# Substitutions in a minibinder against a flavodoxin-like protein

The target is a flavodoxin-like domain-containing protein from Pseudomonadota.

Target sequence: MTSIAIFVGTESGNAQMVAEALNDELSRLEHDVEIIEDFDDGLEVLDGHEAIIISCSTHGLGELPDNIIPLHDAMKEDTPDLSAVKYGVIALGDQTYSDTFCQAGKDMDAVFTACGAKRVGVRLEVDACTQPLPDEEAIDWVKEWLDLL

Starting binder sequence: QLPLRFSPETRAFFVEQAPPDRQERLRRSLESSEPAEVAFFISQQFDFLIHPLIAEAKEEGNDEALAILREQKKELDAAFREFYAARRAARRR

Predicted complex (target, then binder):
Amino acid sequence: MTSIAIFVGTESGNAQMVAEALNDELSRLEHDVEIIEDFDDGLEVLDGHEAIIISCSTHGLGELPDNIIPLHDAMKEDTPDLSAVKYGVIALGDQTYSDTFCQAGKDMDAVFTACGAKRVGVRLEVDACTQPLPDEEAIDWVKEWLDLL
Amino acid sequence: QLPLRFSPETRAFFVEQAPPDRQERLRRSLESSEPAEVAFFISQQFDFLIHPLIAEAKEEGNDEALAILREQKKELDAAFREFYAARRAARRR
Repeated sequence: MTSIAIFVGTESGNAQMVAEALNDELSRLEHDVEIIEDFDDGLEVLDGHEAIIISCSTHGLGELPDNIIPLHDAMKEDTPDLSAVKYGVIALGDQTYSDTFCQAGKDMDAVFTACGAKRVGVRLEVDACTQPLPDEEAIDWVKEWLDLL
Repeated sequence: QLPLRFSPETRAFFVEQAPPDRQERLRRSLESSEPAEVAFFISQQFDFLIHPLIAEAKEEGNDEALAILREQKKELDAAFREFYAARRAARRR
């Protein structure tokens, strides 16, 4: 049993839908799961989590979803010590705009690493053009991620 | 039934704004009888189309266009979130 937080960055709900699917799978496997989508308090959300999955979509011009910007910016400014944290990244994107493909998930990955957190496994990158069911991709990914945790 | 049923006007707008090589696929996706298979693609296409329009309206100081586009974005996000909530309820049965 591992306590897992899922940090969700989304506007249209794609990354939240992915997080709900992961919650169902992880709970079936007897893990405690908390989905977090409100980051207005900045760094306080990081307290007490040793295993974090980031589920984050990319918007428009390669931008972070509005809801997760407060966390990202606070982490980048303050660089809290996350050396006890292991994390994974599920980045959603659209290869139509290849220059910014999954850029928000890449940005979240970078800021967690800059704070000393350890990424487990590969960052999952899901392309809306070729992979229409991001929840199914994430469920396959999380089974491998758990083995590497 | 499904919150992804957009008005004919909204549908036409997004198809016409899409890159020429995406227009037929977007039109077919909007008409799909399998909305779960197309929701991710459609939502990402809308997002990539509407965000540059919002940025342009901001840069030009066009407050009227900005207000319209922001309301359209809000309505589209709500429709996708409603669809995903309904889909999750159906899967849990």

Every structure and binding effect here is a computational prediction, not a measurement.

## Mutant 1

What is the predicted impact of R22A, F48V and R88I on binding? In the starting binder, the first parent, Arg22 hydrogen-bonds to target Thr96, Phe48 packs against target Gly60, Asp94 and Tyr97, and Arg88 forms salt bridges with target Glu20 and Asp24.

Predicted binding strength falls sharply. The mutant cannot be placed reliably on the target, so its contacts cannot explain the loss.

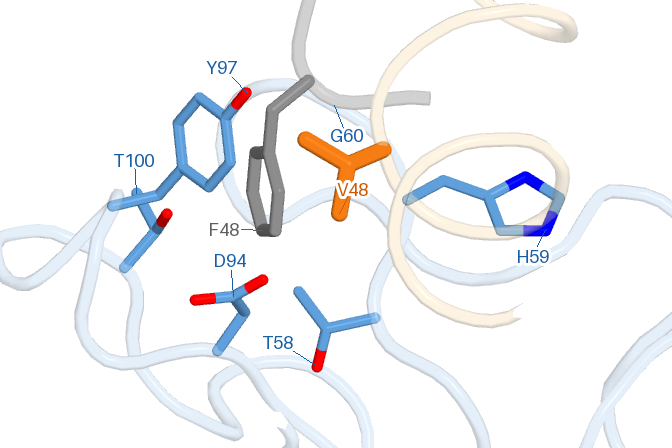
F48V near target Gly60, Asp94 and Tyr97, with the old side chain gray, the new one orange and target residues blue. Dashes in these pictures mark polar contacts in a single prediction; only those that persist from model to model count as bonds in the text.

## Mutant 2

Is F48V with R91L a predicted improvement or regression? Besides Phe48, this replaces binder Arg91, which pairs with target Asp135.

A large regression. Val48 reaches only target Tyr97, and Leu91 grazes Asp135. The binder shifts, and its Phe40 loses target Asn14, Leu92 and Ala128. Valine may be too short to replace the ring.

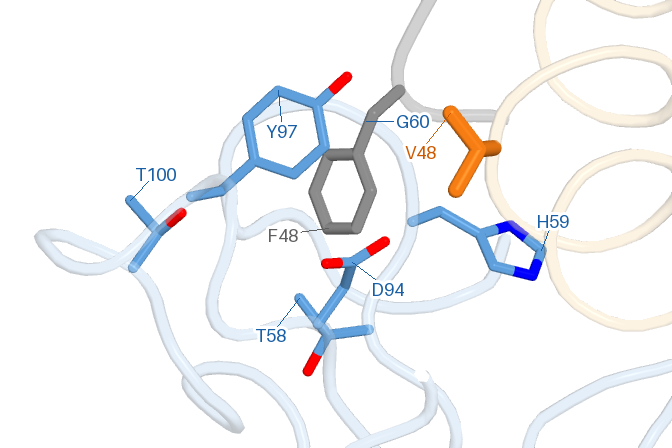
F48V near target His59, Gly60 and Tyr97.

## Mutant 3

Are R22A and F40N expected to increase affinity? Binder Arg22 bonds to target Thr96, while Phe40, in helix 3, sits among target Asn14, Leu92, Val126, Ala128, Pro132 and Pro134.

No; a large decrease is expected. No dependable pose emerges. A small polar amide plausibly suits this mostly nonpolar pocket poorly, though R22A may contribute.

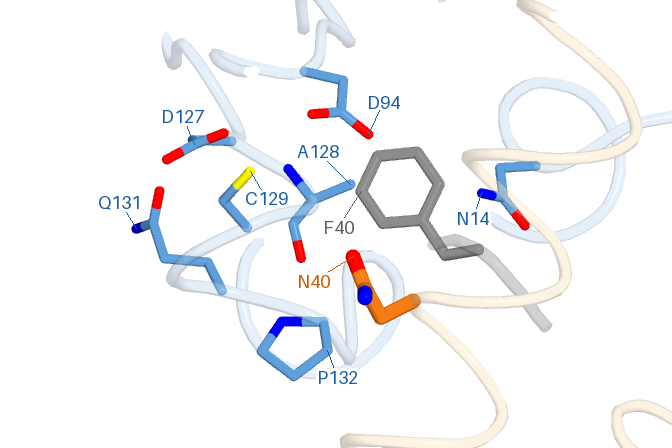
F40N near target Asn14, Ala128 and Pro132.

## Mutant 4

Do F80I, R81K and Y84F loosen the modelled hold? On binder helix 4, Phe80 touches target Ser12, Arg81 bonds to target Glu37 and the Glu11 backbone, and Tyr84 covers target Gly13, Asn14 and Met17, hydrogen-bonding to Asn14.

Yes, the modelled hold is much weaker. Ile80 only brushes target Asn14, while Lys81 and Phe84 rest on Met17. These conservative-looking substitutions give up polar bonds that may position the helix.

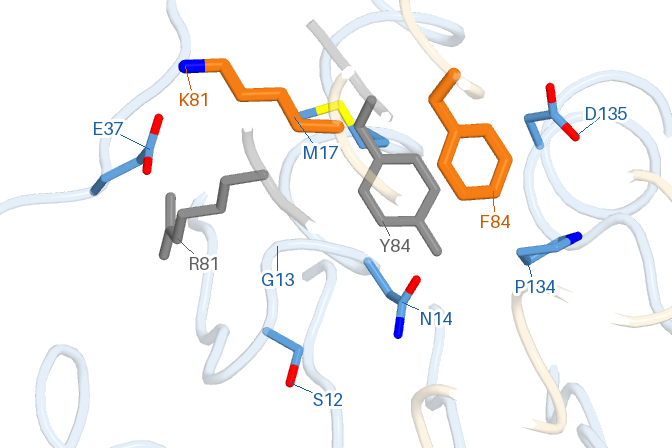
Y84F and R81K near target Asn14, Met17 and Glu37.

## Mutant 5

How do R25Q, E37R and Q44S affect predicted binding? Binder Arg25 bonds to the backbone of target Cys129, and binder Glu37 skims target Pro132 and Leu133. Gln44 bonds to the target's Thr58 backbone and touches Asp94 and Ala128.

Predicted binding strength increases, and this mutant becomes the parent. Gln25 keeps the backbone bond, Arg37 lies against target Leu133, and Ser44 hydrogen-bonds to target Asp94. Serine may allow a closer fit, and arginine may suit this acidic target, but no substitution is tested alone.

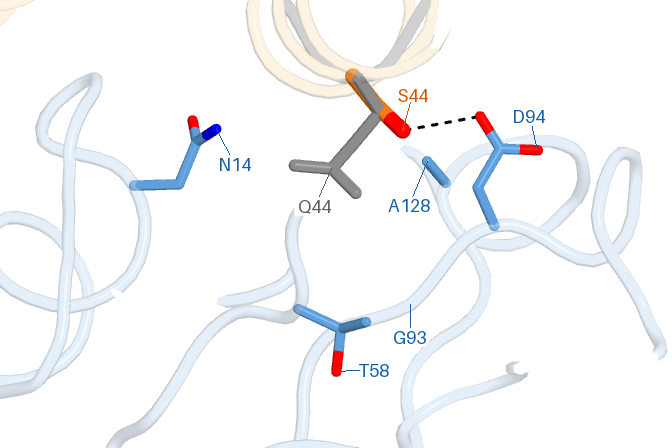
Q44S near target Thr58, Asp94 and Ala128.

## Mutant 6

Does F48V with K73D improve on the parent's predicted binding or fall behind? Binder Phe48 now spans target Thr58, His59, Gly60, Asp94 and Tyr97, and Lys73 pairs with target Glu11.

It falls behind. Val48 retains only target Asp94 and Tyr97, and Asp73 finds no stable partner. Reduced packing and an acid near target Glu11 could both matter.

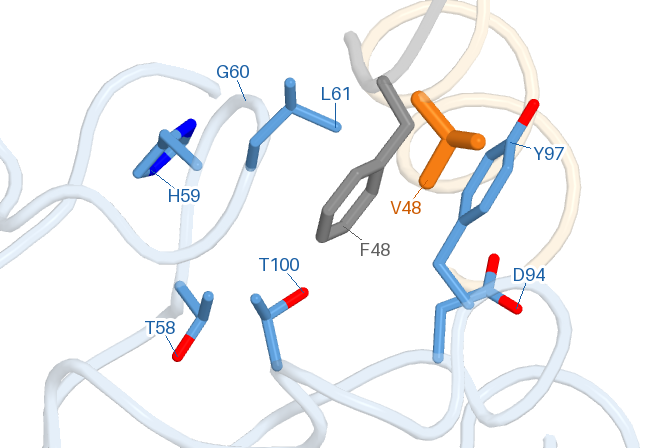
F48V near target Gly60, Asp94 and Tyr97.

## Mutant 7

Should R37A, F48Q and N62D raise predicted affinity? Binder Arg37 touches target Leu133, Phe48 lies between target Gly60 and Tyr97, and Asn62 has no lasting contact.

No; a decrease is expected. Ala37 grazes target Pro132, Gln48 keeps only Tyr97, and Asp62 remains unengaged. Like valine, glutamine seems unable to replace the broad aromatic face.

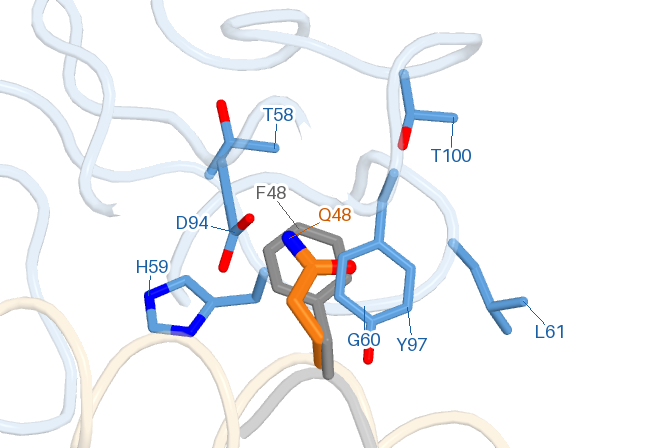
F48Q near target His59, Gly60 and Tyr97.

## Mutant 8

Do K73Y and R92Y reduce the computed hold? Binder Lys73 and Arg92 form salt bridges with target Glu11 and Glu20, respectively.

Yes, the computed hold drops greatly. Tyr73 hydrogen-bonds to target Glu11 and Tyr92 to Asp24, but neutral hydroxyls probably cannot replace positive charges facing these acids.

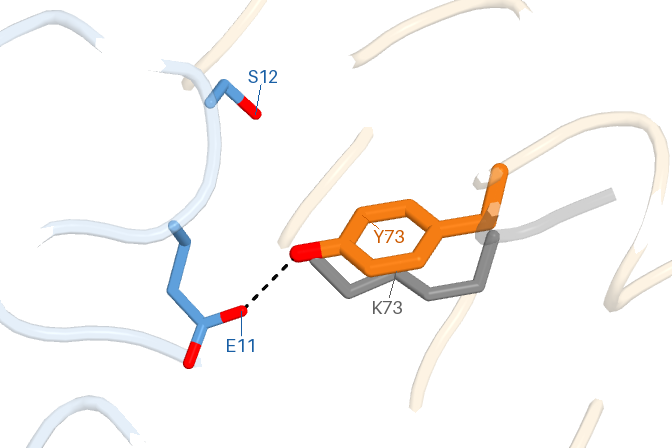
K73Y near target Glu11 and Ser12.

## Mutant 9

What do R22Q, Q25D and Q45W do to predicted binding? Binder Arg22 and Gln45 hydrogen-bond to target Thr96, Gln45 also to Asp94, and Gln25 to the target's Cys129 backbone.

Predicted binding strength decreases steeply. None of the new residues keeps a steady contact. This patch apparently needs well-placed hydrogen-bond donors, and an aspartate side chain has none to offer a backbone carbonyl.

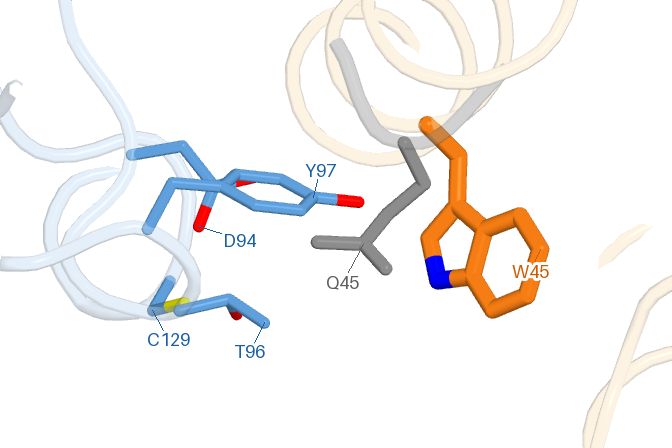
Q45W near target Asp94, Thr96 and Tyr97.

## Mutant 10

Is D47E with R81N a step forward or back in predicted binding? Binder Asp47, close to the like-charged target Glu11, bonds to target His59 and the Gly60 backbone. Arg81 bonds to the target backbone at Thr10 and Glu11.

A long step back. Glu47 trades its bonds for one to target Ser12, still near Glu11, and Asn81 loses contact. Reach seems important: one side chain may be too long, the other too short.

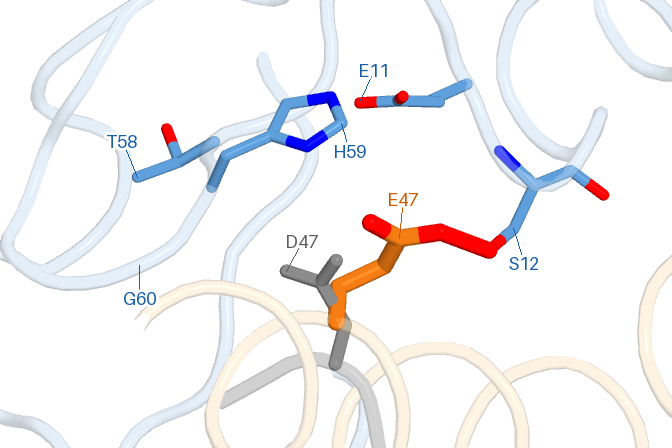
D47E near target Glu11, Ser12, His59 and Gly60.

## Mutant 11

Are R87Y and R91L expected to strengthen binding? In this parent, binder Arg87 only skims target Met17 and Asp135, and Arg91 skims Asp24.

Yes, an increase is expected, and this mutant becomes the parent. Tyr87 packs against target Met17 and Asp135 and hydrogen-bonds to the latter, while Leu91 merely grazes Asp135. Binder Arg88 gains target Met17, Ala21 and a salt bridge to Asp135. Tyrosine plausibly suits this mixed nonpolar and acidic surface, although its effect is not isolated.

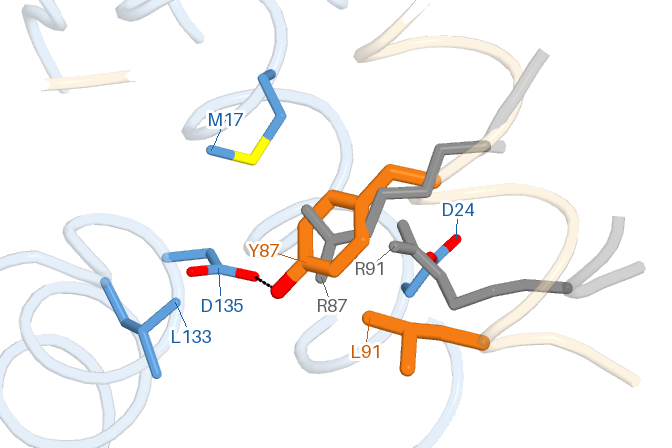
R87Y and R91L near target Met17, Asp24 and Asp135.

## Mutant 12

Do L49I and D77N weaken the modelled grip? Binder Leu49 has no regular partner, while Asp77 sits against target Glu11, a like charge, and hydrogen-bonds to Ser12.

No, the modelled grip is about the same, and the parent stays. Ile49 brushes target Tyr97, and Asn77 preserves the packing and hydrogen bond. Removing the charge repulsion brings no evident benefit.

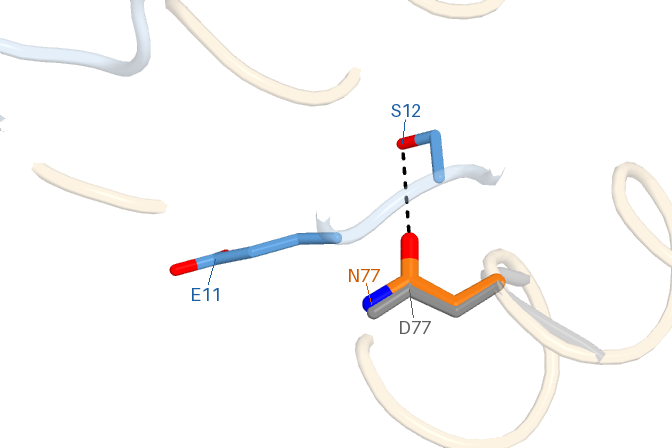
D77N near target Glu11 and Ser12.

## Mutant 13

What is the predicted effect of D77N with R88I? Binder Asp77 bonds to target Ser12, while Arg88 lies across target Met17 and Ala21 and pairs with Asp24 and Asp135.

Predicted binding strength decreases. Ile88 packs against target Met17, Glu20 and Ala21 but cannot form salt bridges. Since D77N was tolerated in mutant 12, R88I is the likelier cause, though Asn77 also loses its Ser12 bond here.

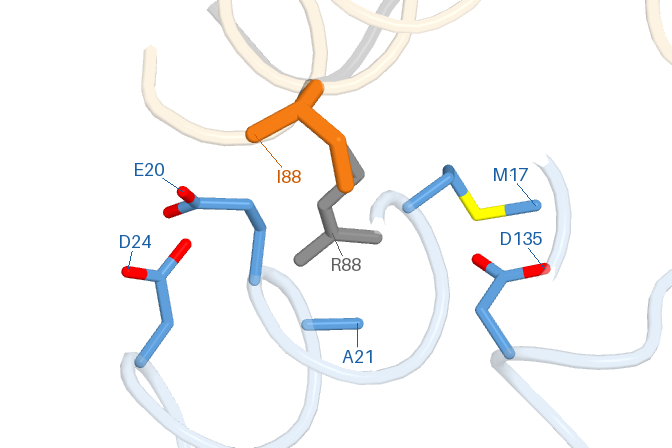
R88I near target Met17, Asp24 and Asp135.

## Mutant 14

Do P19I, R37V and F40I make a better or worse predicted binder? Binder Pro19 rests on target Thr96 and Tyr97, Arg37 on Leu133, and Phe40 in the pocket around Leu92 and Val126.

A much worse one. With no trustworthy pose, the cause is uncertain, but isoleucine may lack the shape to fill the pocket despite being hydrophobic.

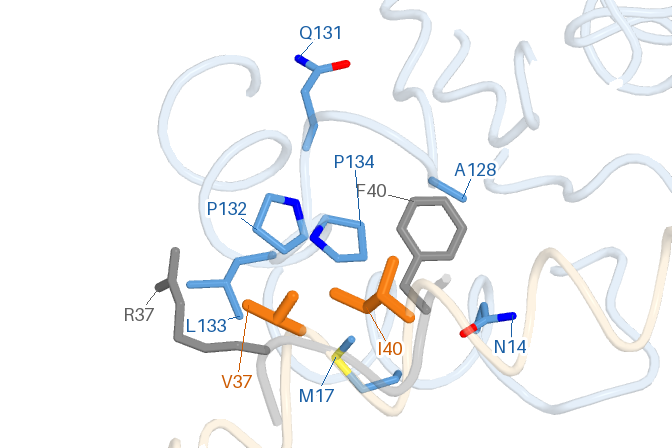
F40I and R37V, overlaid on the parent's pose, near target Ala128, Leu133 and Pro134.

## Mutant 15

Are T10E, Y84F and R88I expected to raise affinity? Binder Thr10 makes no steady contact, Tyr84 hydrogen-bonds to target Asn14, and Arg88 pairs with target Asp24 and Asp135.

No; a decrease is expected. Binder Glu10 stays unengaged, Phe84 keeps the packing without the hydrogen bond, and Ile88 again forfeits the salt bridges. The decline resembles mutant 13's, so R88I might account for much of it.

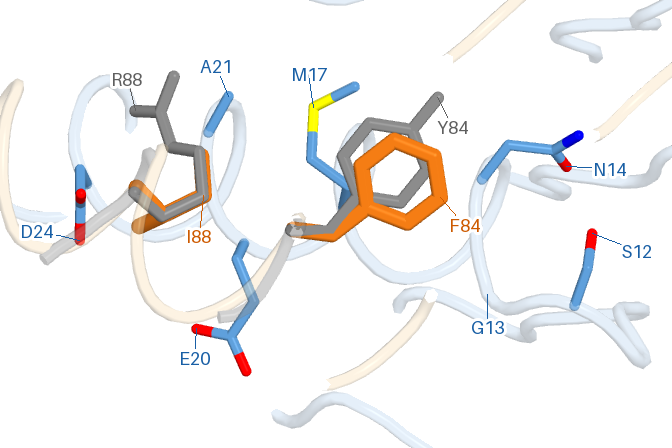
R88I and Y84F near target Asn14, Met17 and Asp24.

## Mutant 16

Do F40N, H51Y and R88I reduce the predicted hold? Binder Phe40 fills its pocket, Arg88 pairs with target Asp24 and Asp135, and His51 bonds to target Glu11 while touching His59 and Gly60.

Yes, the predicted hold is greatly reduced. Asn40 touches only target Pro134, Tyr51 only His59, and Ile88 only Glu20. The vacated pocket probably adds to the lost polar bonds.

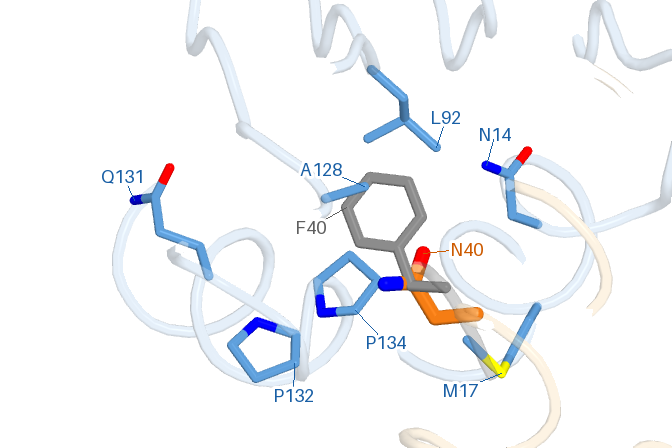
F40N near target Asn14, Leu92 and Pro134.

## Mutant 17

How do D47S and Y84A change predicted binding? Binder Asp47 bonds to target His59 and Gly60, and Tyr84 covers target Gly13, Asn14 and Met17.

Predicted binding strength drops heavily. Ser47 escapes the repulsion from target Glu11 and keeps the Gly60 bond, but loses His59. Ala84 reaches only target Met17. Both replacements appear too small for their sites.

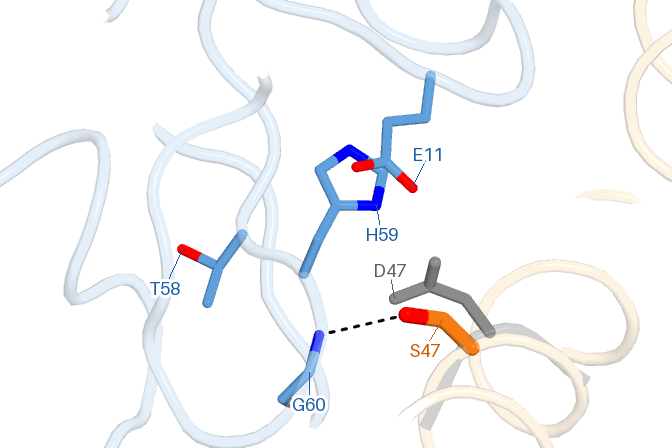
D47S near target Glu11, His59 and Gly60.

## The final design and the target's preferences

The best design is mutant 11, which carries R25Q, E37R, Q44S, R87Y and R91L. It is predicted to bind far better than the start, with a confidently modelled interface.

Final binder sequence: QLPLRFSPETRAFFVEQAPPDRQEQLRRSLESSEPARVAFFISSQFDFLIHPLIAEAKEEGNDEALAILREQKKELDAAFREFYAAYRAALRR

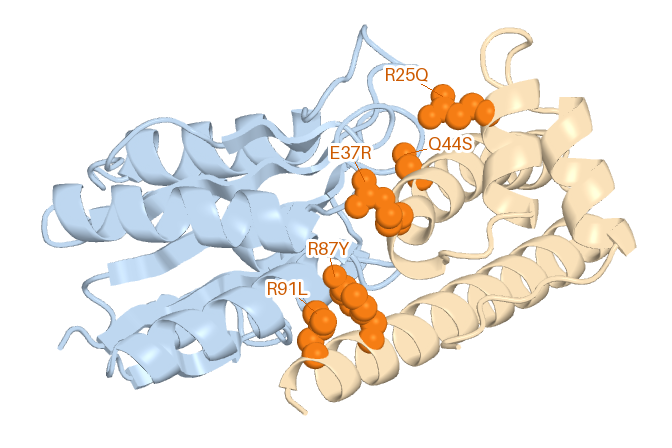
The final complex, with the target pale blue, the binder pale orange and side chains that differ from the start as orange spheres.

Because substitutions come in groups, preferences at single positions are inferences. The predictions favor aromatic anchors on the binder: Phe40 in the target's Leu92 and Val126 pocket, Phe48 between Gly60 and Tyr97, Tyr84 over Asn14, and Tyr87 against Met17 and Asp135.

They also favor precisely sized polar side chains: binder Ser44 and Gln45 at target Asp94, Arg22 at Thr96, Gln25 at Cys129, and Asp47 at His59. Positive charge on binder Lys73, Arg81, Arg88 and Arg92 suits the target's acids, while binder position 77 appears to accept aspartate or asparagine.

The predictions argue against shrinking the aromatic anchors, changing the length of binder Asp47, or trading well-formed salt bridges for neutral contacts.